Interviewer: The target is a pectinesterase inhibitor domain-containing protein from Eucalyptus.

Target sequence: MLNVTTAEAADTLSYIKALVKRKVDPAEAKPLEYCAGLYSPMARLTLPLAAKALIQGRYRFADYRLAEAAMQPPTCEGRFGGAVESPLTDRNVLAHDLCAVSMDIVNQLMKG

Starting minibinder: MKREELIKKFIKAVEIAKEILAEYAESFPGKDEKRDKIAKELFLALSIIRHEAKRFLKALEEE

Structure prediction before any mutation:
């Protein structure tokens, strides 16, 4: 589960960077750059730390890191509004839902 | 030069605080769900602060 979640976050980061590269108008590029700043540490740090914690049996540590990761896609989506429609809505929903499922699994492990 | 270094140190300090809080939660599992929720919310607030501090650093570097 966490390998899939990390891969989805990294793919979304790559997709965001490609979109930023194509945008000339700062009004369109700024929300995308903001989202890249959320997804980059999510894919490169937060989710890998959660995976390491799970391997070590540190379920509360994993839960905290998954919750951190789960907040990033909705935060990214919320940056869009006004005149710019989000091109990331489906990806943000998927990334959030994968984190939420992973947290549910971790919580079941804590219950034993 | 020096101001950017100070903000980088602040960012590192925030990440260290997050690690300490997560270690606390792991080492002393709560018997009270309310306390566990507050600790988790604090961890998430620190994550927001770290993100905004990185944006601040980027703005300084662009001057």
């Amino acid at each position: 589960m966490l390998n899939v979640t990390t891969a989805e976050a990294a793919d979304t980061l790559s997709y965001i960077k490609a979109l930023v590269k194509r945008k000339v108008d700062p009004a369109e590029a700024k929300p995308l750059e903001y989202c890249a700043g959320l997804y980059s540490p999510m894919a490169r740090l937060t989710l890998p730390l959660a995976a390491k914690a799970l391997i070590q049996g540190r379920y509360r540590f994993a839960d905290y890191r998954l919750a951190e990761a789960a907040m990033q896609p909705p935060t990214c989506e919320g940056r869009f509004g006004g005149a710019v429609e989000s091109p990331l809505t489906d990806r943000n929903v998927l990334a959030h839902d994968l984190c939420a499922v992973s947290m549910d699994i971790v919580n079941q492990l804590m219950k034993g | 030069m020096k101001r950017e270094e100070l903000i980088k140190k602040f960012i590192k300090a925030v990440e260290i605080a997050k690690e300490i809080l997560a270690e606390y939660a792991e080492s002393f599992p709560g018997k009270d769900e309310k306390r566990d929720k507050i600790a988790k919310e604090l961890f998430l607030a620190l994550s927001i602060i770290r993100h905004e501090a990185k944006r601040f650093l980027k703005a300084l570097e662009e001057e």

Designer: Every structure and binding outcome here is computed rather than measured.

Interviewer: What do L21V and H51Y do to the binder?

Designer: Predicted affinity falls, so the starting sequence remains the working design. Binder L21 originally grazes target Y64, while H51 rests against target Y34, G37 and L38. The mutant cannot be placed reliably, leaving the cause unclear.

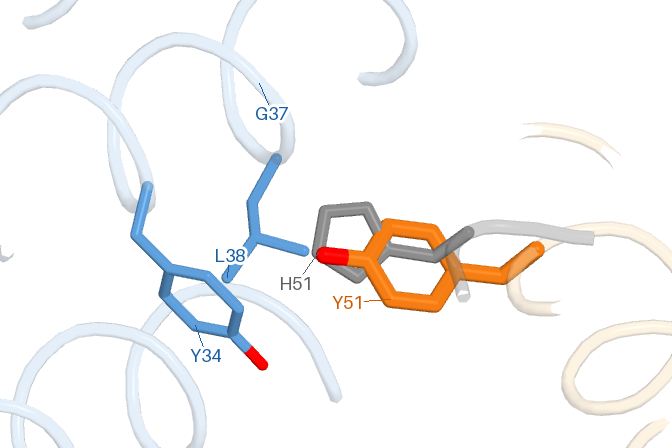
H51Y near target Y34, G37 and L38, with the old side chain gray, the new one orange and target residues blue. These views use one predicted model apiece and draw its polar contacts as dashes; the description keeps to bonds found in a majority of the models.

Interviewer: How about A25E with R55T?

Designer: This mutant is predicted to bind worse and is set aside. Binder A25 sits against target Y64, and R55 against target Y34. A larger, charged glutamate might crowd the first site, or threonine fall short at the second, but there is no dependable structure to check.

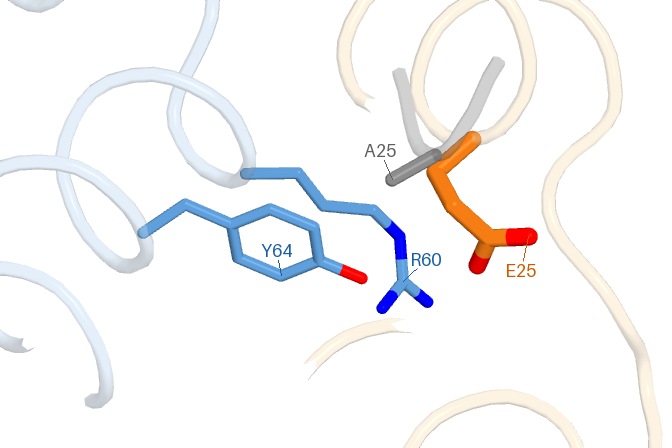
A25E beside target R60 and Y64.

Interviewer: And A22G with G30I?

Designer: They are predicted to stabilize the complex, and both enter the working design. Removing the methyl group at 22 loosens its contact with target F61, while the loop isoleucine brushes target Y64 as well as R60. Binder F43 now reaches F61, and D36 hydrogen-bonds to Y64, suggesting that the binder settles differently.

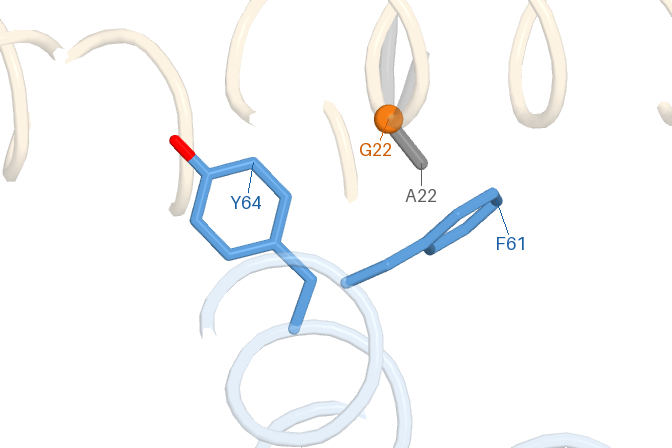
A22G with target F61 and Y64.

Interviewer: What comes of K40I and R50K?

Designer: Predicted affinity falls, and neither stays. Binder K40 forms a salt bridge with target D63 and lies against Y64 and A67; isoleucine retains only Y64. Binder D36 also loses its hydrogen bond to Y64. Position 50 has only glancing contacts either way, so the missing charge pair is the likelier cause.

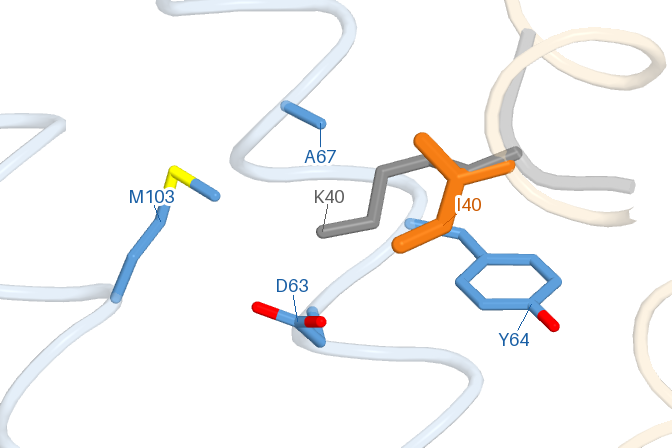
K40I among target D63, Y64, A67 and M103.

Interviewer: What if H51Y comes with F28L?

Designer: That pair is predicted to bind better and is carried forward. Histidine 51 meets target Y34 and L38; the larger tyrosine trades Y34 for P41, E68 and Q72. Binder F28 has no lasting contact, whereas leucine's backbone hydrogen-bonds to target R60, against which binder D36 now nestles. Either mutation could be responsible.

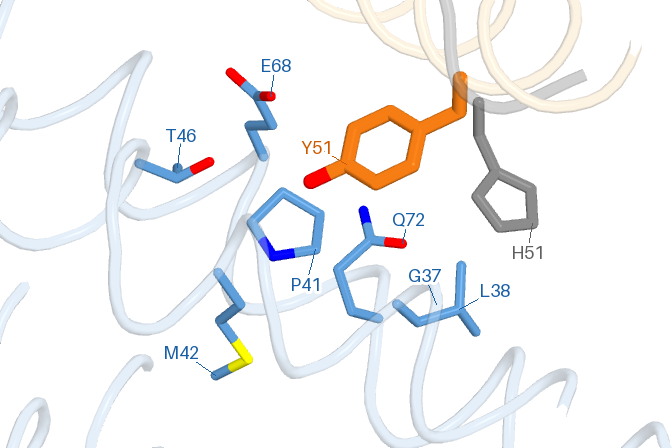
H51Y with target L38, P41, E68 and Q72.

Interviewer: Next, D32Y and Y51Q?

Designer: Predicted affinity falls sharply, so both are dropped. Binder D32 only skims target R60, but Y51 spreads across the target from L38 to Q72. Losing that aromatic surface is a plausible cause, though the mutant's placement is uncertain and D32Y may contribute.

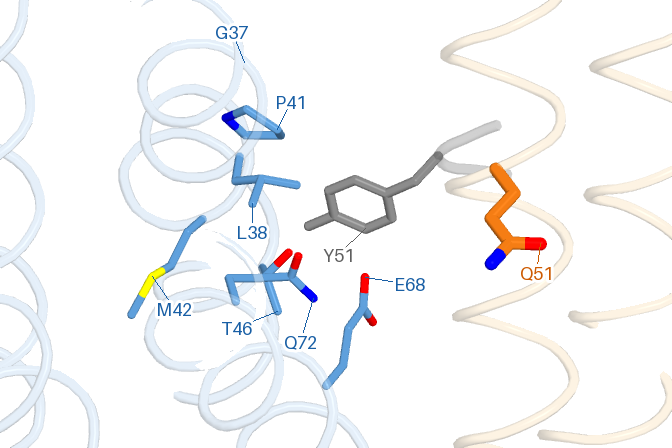
Y51Q laid onto the earlier design's pose, near target L38, P41, E68 and Q72.

Interviewer: How do E23Y and K40V fare?

Designer: They are predicted to destabilize the complex severely and are discarded. Binder E23 pairs with target R58, and K40 with target D63. Neither replacement carries a charge, which could explain the result, although no trustworthy arrangement emerges.

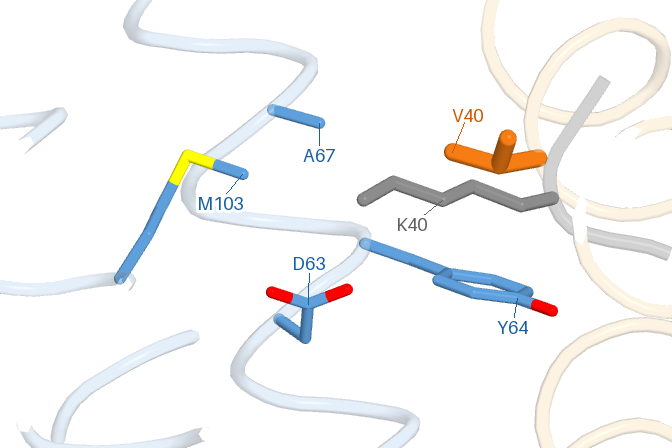
K40V near target D63, Y64, A67 and M103.

Interviewer: And K58R alone?

Designer: Predicted affinity holds about level, so lysine stays. It has no consistent partner, and arginine merely grazes target G37. The swap preserves the charge at what appears to be the interface's rim.

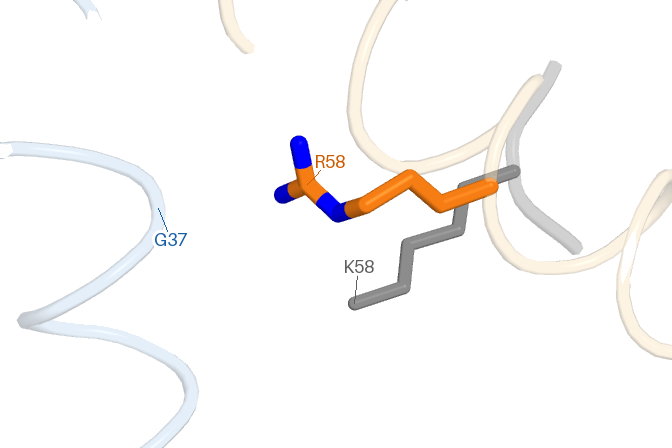
Binder K58R beside target G37.

Interviewer: What about E15R with K18L?

Designer: The mutant is predicted to bind far worse and is rejected. Binder E15 lightly touches target R65, while K18 sits near that same arginine and forms a salt bridge with target E68. Arginine at 15 could repel R65, and leucine cannot pair with E68, but without a reliable structure this remains inference.

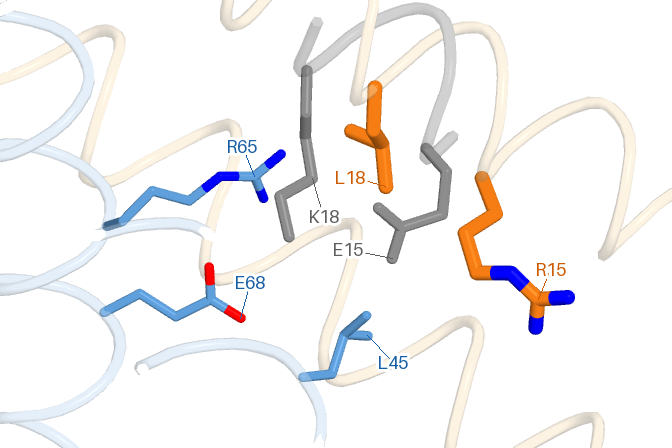
K18L and E15R laid onto the earlier design's pose, with target L45, R65 and E68.

Interviewer: What does E26D do?

Designer: Predicted affinity rises, and it joins the working design. The glutamate leans on target R58 and hydrogen-bonds to the backbone of Y59, R60 and F61. Aspartate, one carbon shorter, gives up those bonds but adds a salt bridge to R58, and binder L28 now lies against R60. The shorter reach seems to suit these arginines.

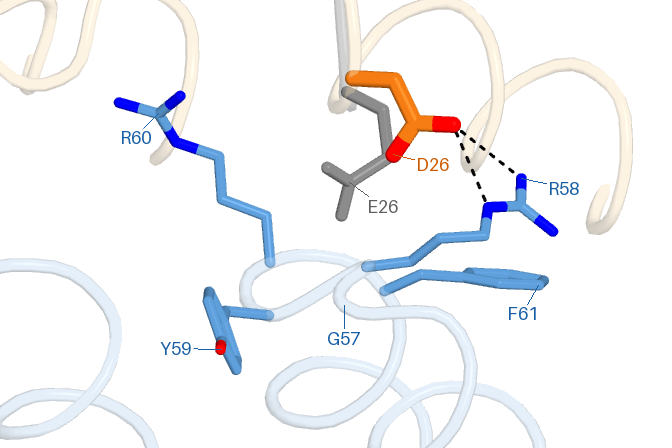
E26D with target R58, Y59, R60 and F61.

Interviewer: Now L21F and F43M?

Designer: Predicted affinity falls steeply, and neither is kept. Phenylalanine at 21 presses more fully on target Y64, but methionine at 43 loses Y64, keeping F61 and R65. Despite new contacts along the binder's first helix, P29 loses its hold on target R60, and D36 loses contacts with R60 and Y64. The ring at 43 may anchor this region, or the new one may displace it.

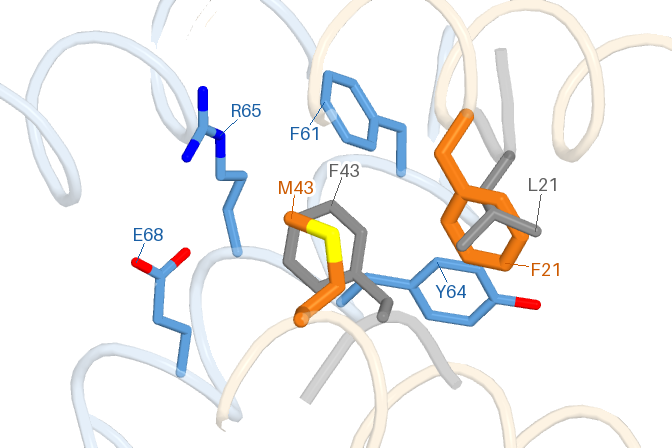
F43M and L21F among target F61, Y64, R65 and E68.

Interviewer: How about I38E with K54M?

Designer: Together they are predicted to stabilize the complex, so both are adopted. Binder position 38 has no persistent target contact before or after. Lysine 54 has none either, but methionine settles against target P41. A nonpolar chain suits proline's ring, although I38E could contribute indirectly.

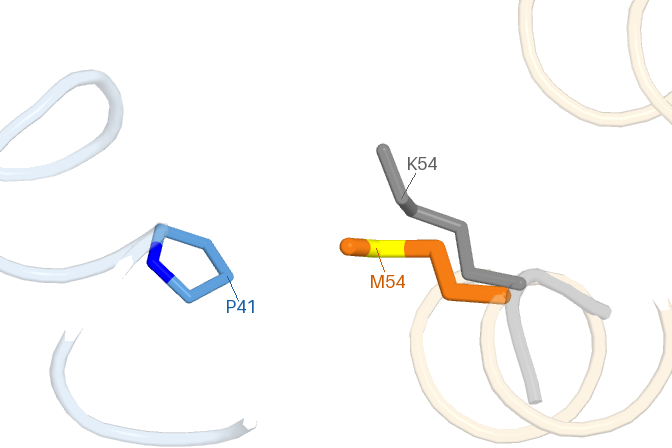
K54M beside target P41.

Interviewer: And K40L by itself?

Designer: It is predicted to bind worse, so lysine remains. Leucine keeps the contact with target Y64 but loses the D63 salt bridge. Binder L28 also slips off target R60, and new hydrogen bonds from A25 and D26 apparently fail to compensate. Together with the isoleucine and valine mutants, this points to a need for charge at 40.

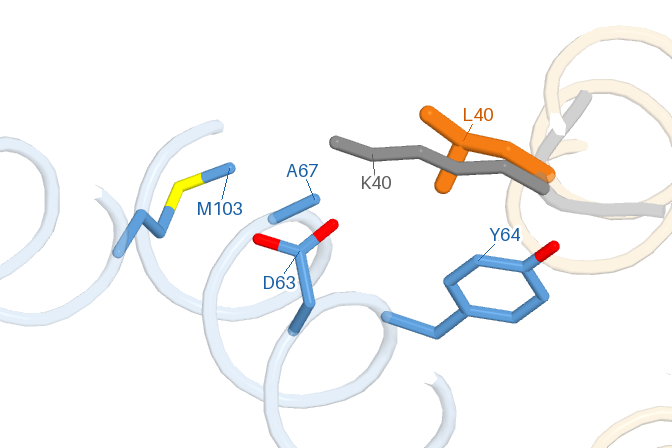
K40L with target D63, Y64, A67 and M103.

Interviewer: What happens with A25G and R55H?

Designer: Predicted affinity is essentially unchanged, and the working design stands. Alanine rests on target R60 and Y64; glycine instead offers R60 a backbone hydrogen bond. Histidine, like arginine, lies against target Y34. Binder E19 and D26 gain contacts while L28 and M54 lose some, perhaps an even trade.

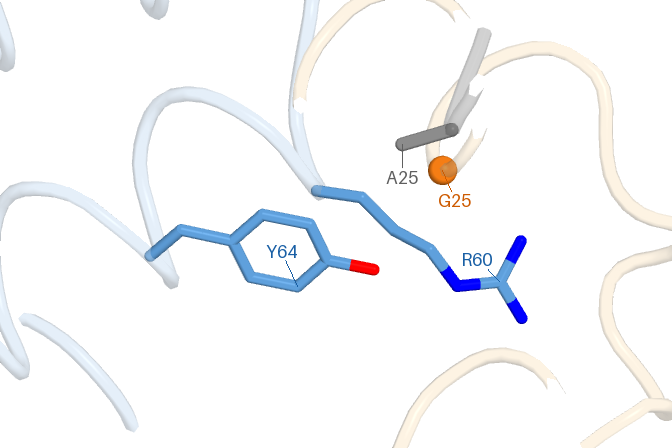
A25G near target R60 and Y64.

Interviewer: And A25G with K12E?

Designer: Again predicted affinity hardly moves, and neither is retained. Binder position 12 has no regular partner with either charge. Glycine makes the same exchange at target R60, and this time binder D26 also loses its R58 salt bridge while gaining hydrogen bonds to the target's backbone.

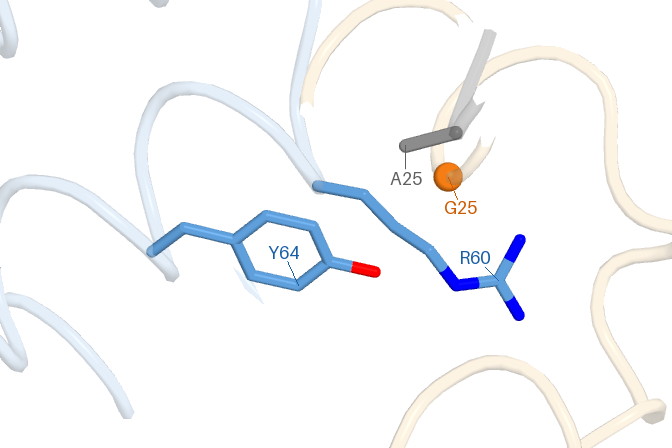
A25G alongside target R60 and Y64.

Interviewer: What about A25G with L21V?

Designer: This mutant is predicted to bind about equally well and is not adopted. Valine grazes target Y64 as leucine does, and glycine repeats its backbone bond to R60. L21V and H51Y are thus each tolerated in later backgrounds, and the contacts do not explain their poor showing together at the start.

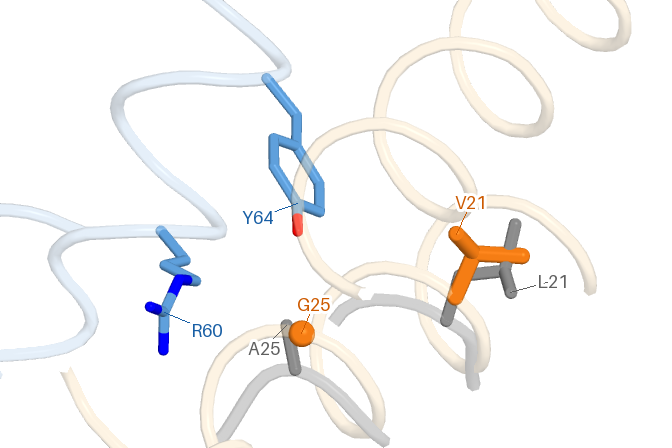
A25G and L21V with target R60 and Y64.

Interviewer: Which design comes out best overall?

Designer: The one carrying A22G, E26D, F28L, G30I, I38E, H51Y and K54M. It is predicted to bind far better than the start, with a confidently modelled interface.

Final sequence: MKREELIKKFIKAVEIAKEILGEYADSLPIKDEKRDKEAKELFLALSIIRYEAMRFLKALEEE

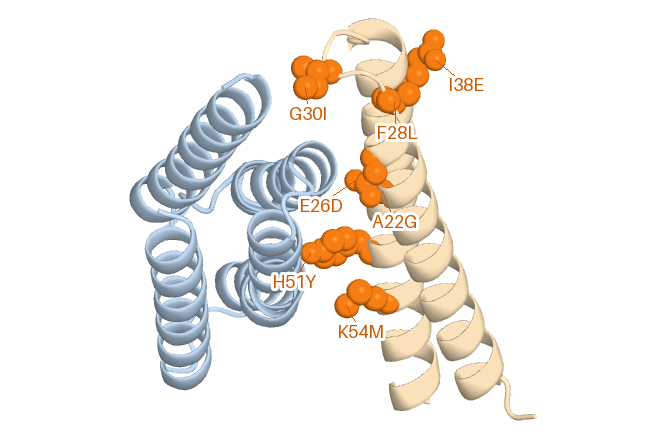
The final complex, with the target pale blue, the binder pale orange and side chains that differ from the start as orange spheres.

Interviewer: What does this target want from a binder?

Designer: The predictions favor a nonpolar center bordered by matched charges. On the binder's second helix, F43 covers target F61, Y64 and R65, while L44 and I48 meet M71, and S47 hydrogen-bonds to E68. Tyrosine at 51 spans target L38, P41 and Q72, with methionine at 54 also on P41.

The best-supported choices, each tested alone, are lysine at 40 for target D63 and aspartate at 26 for target R58. The predictions also favor keeping binder E15 opposite R65, K18 opposite E68, and D36 and the backbone of loop residues 28 to 30 around R60. Position 25 appears to suit a small residue, while 12 and 58 tolerate the swaps tried.

They disfavor branched nonpolar residues at 40. Less certainly, since these mutations come in pairs, they argue against removing the rings at 43 or 51, placing glutamate at 25, or disturbing the charges at 15 and 18.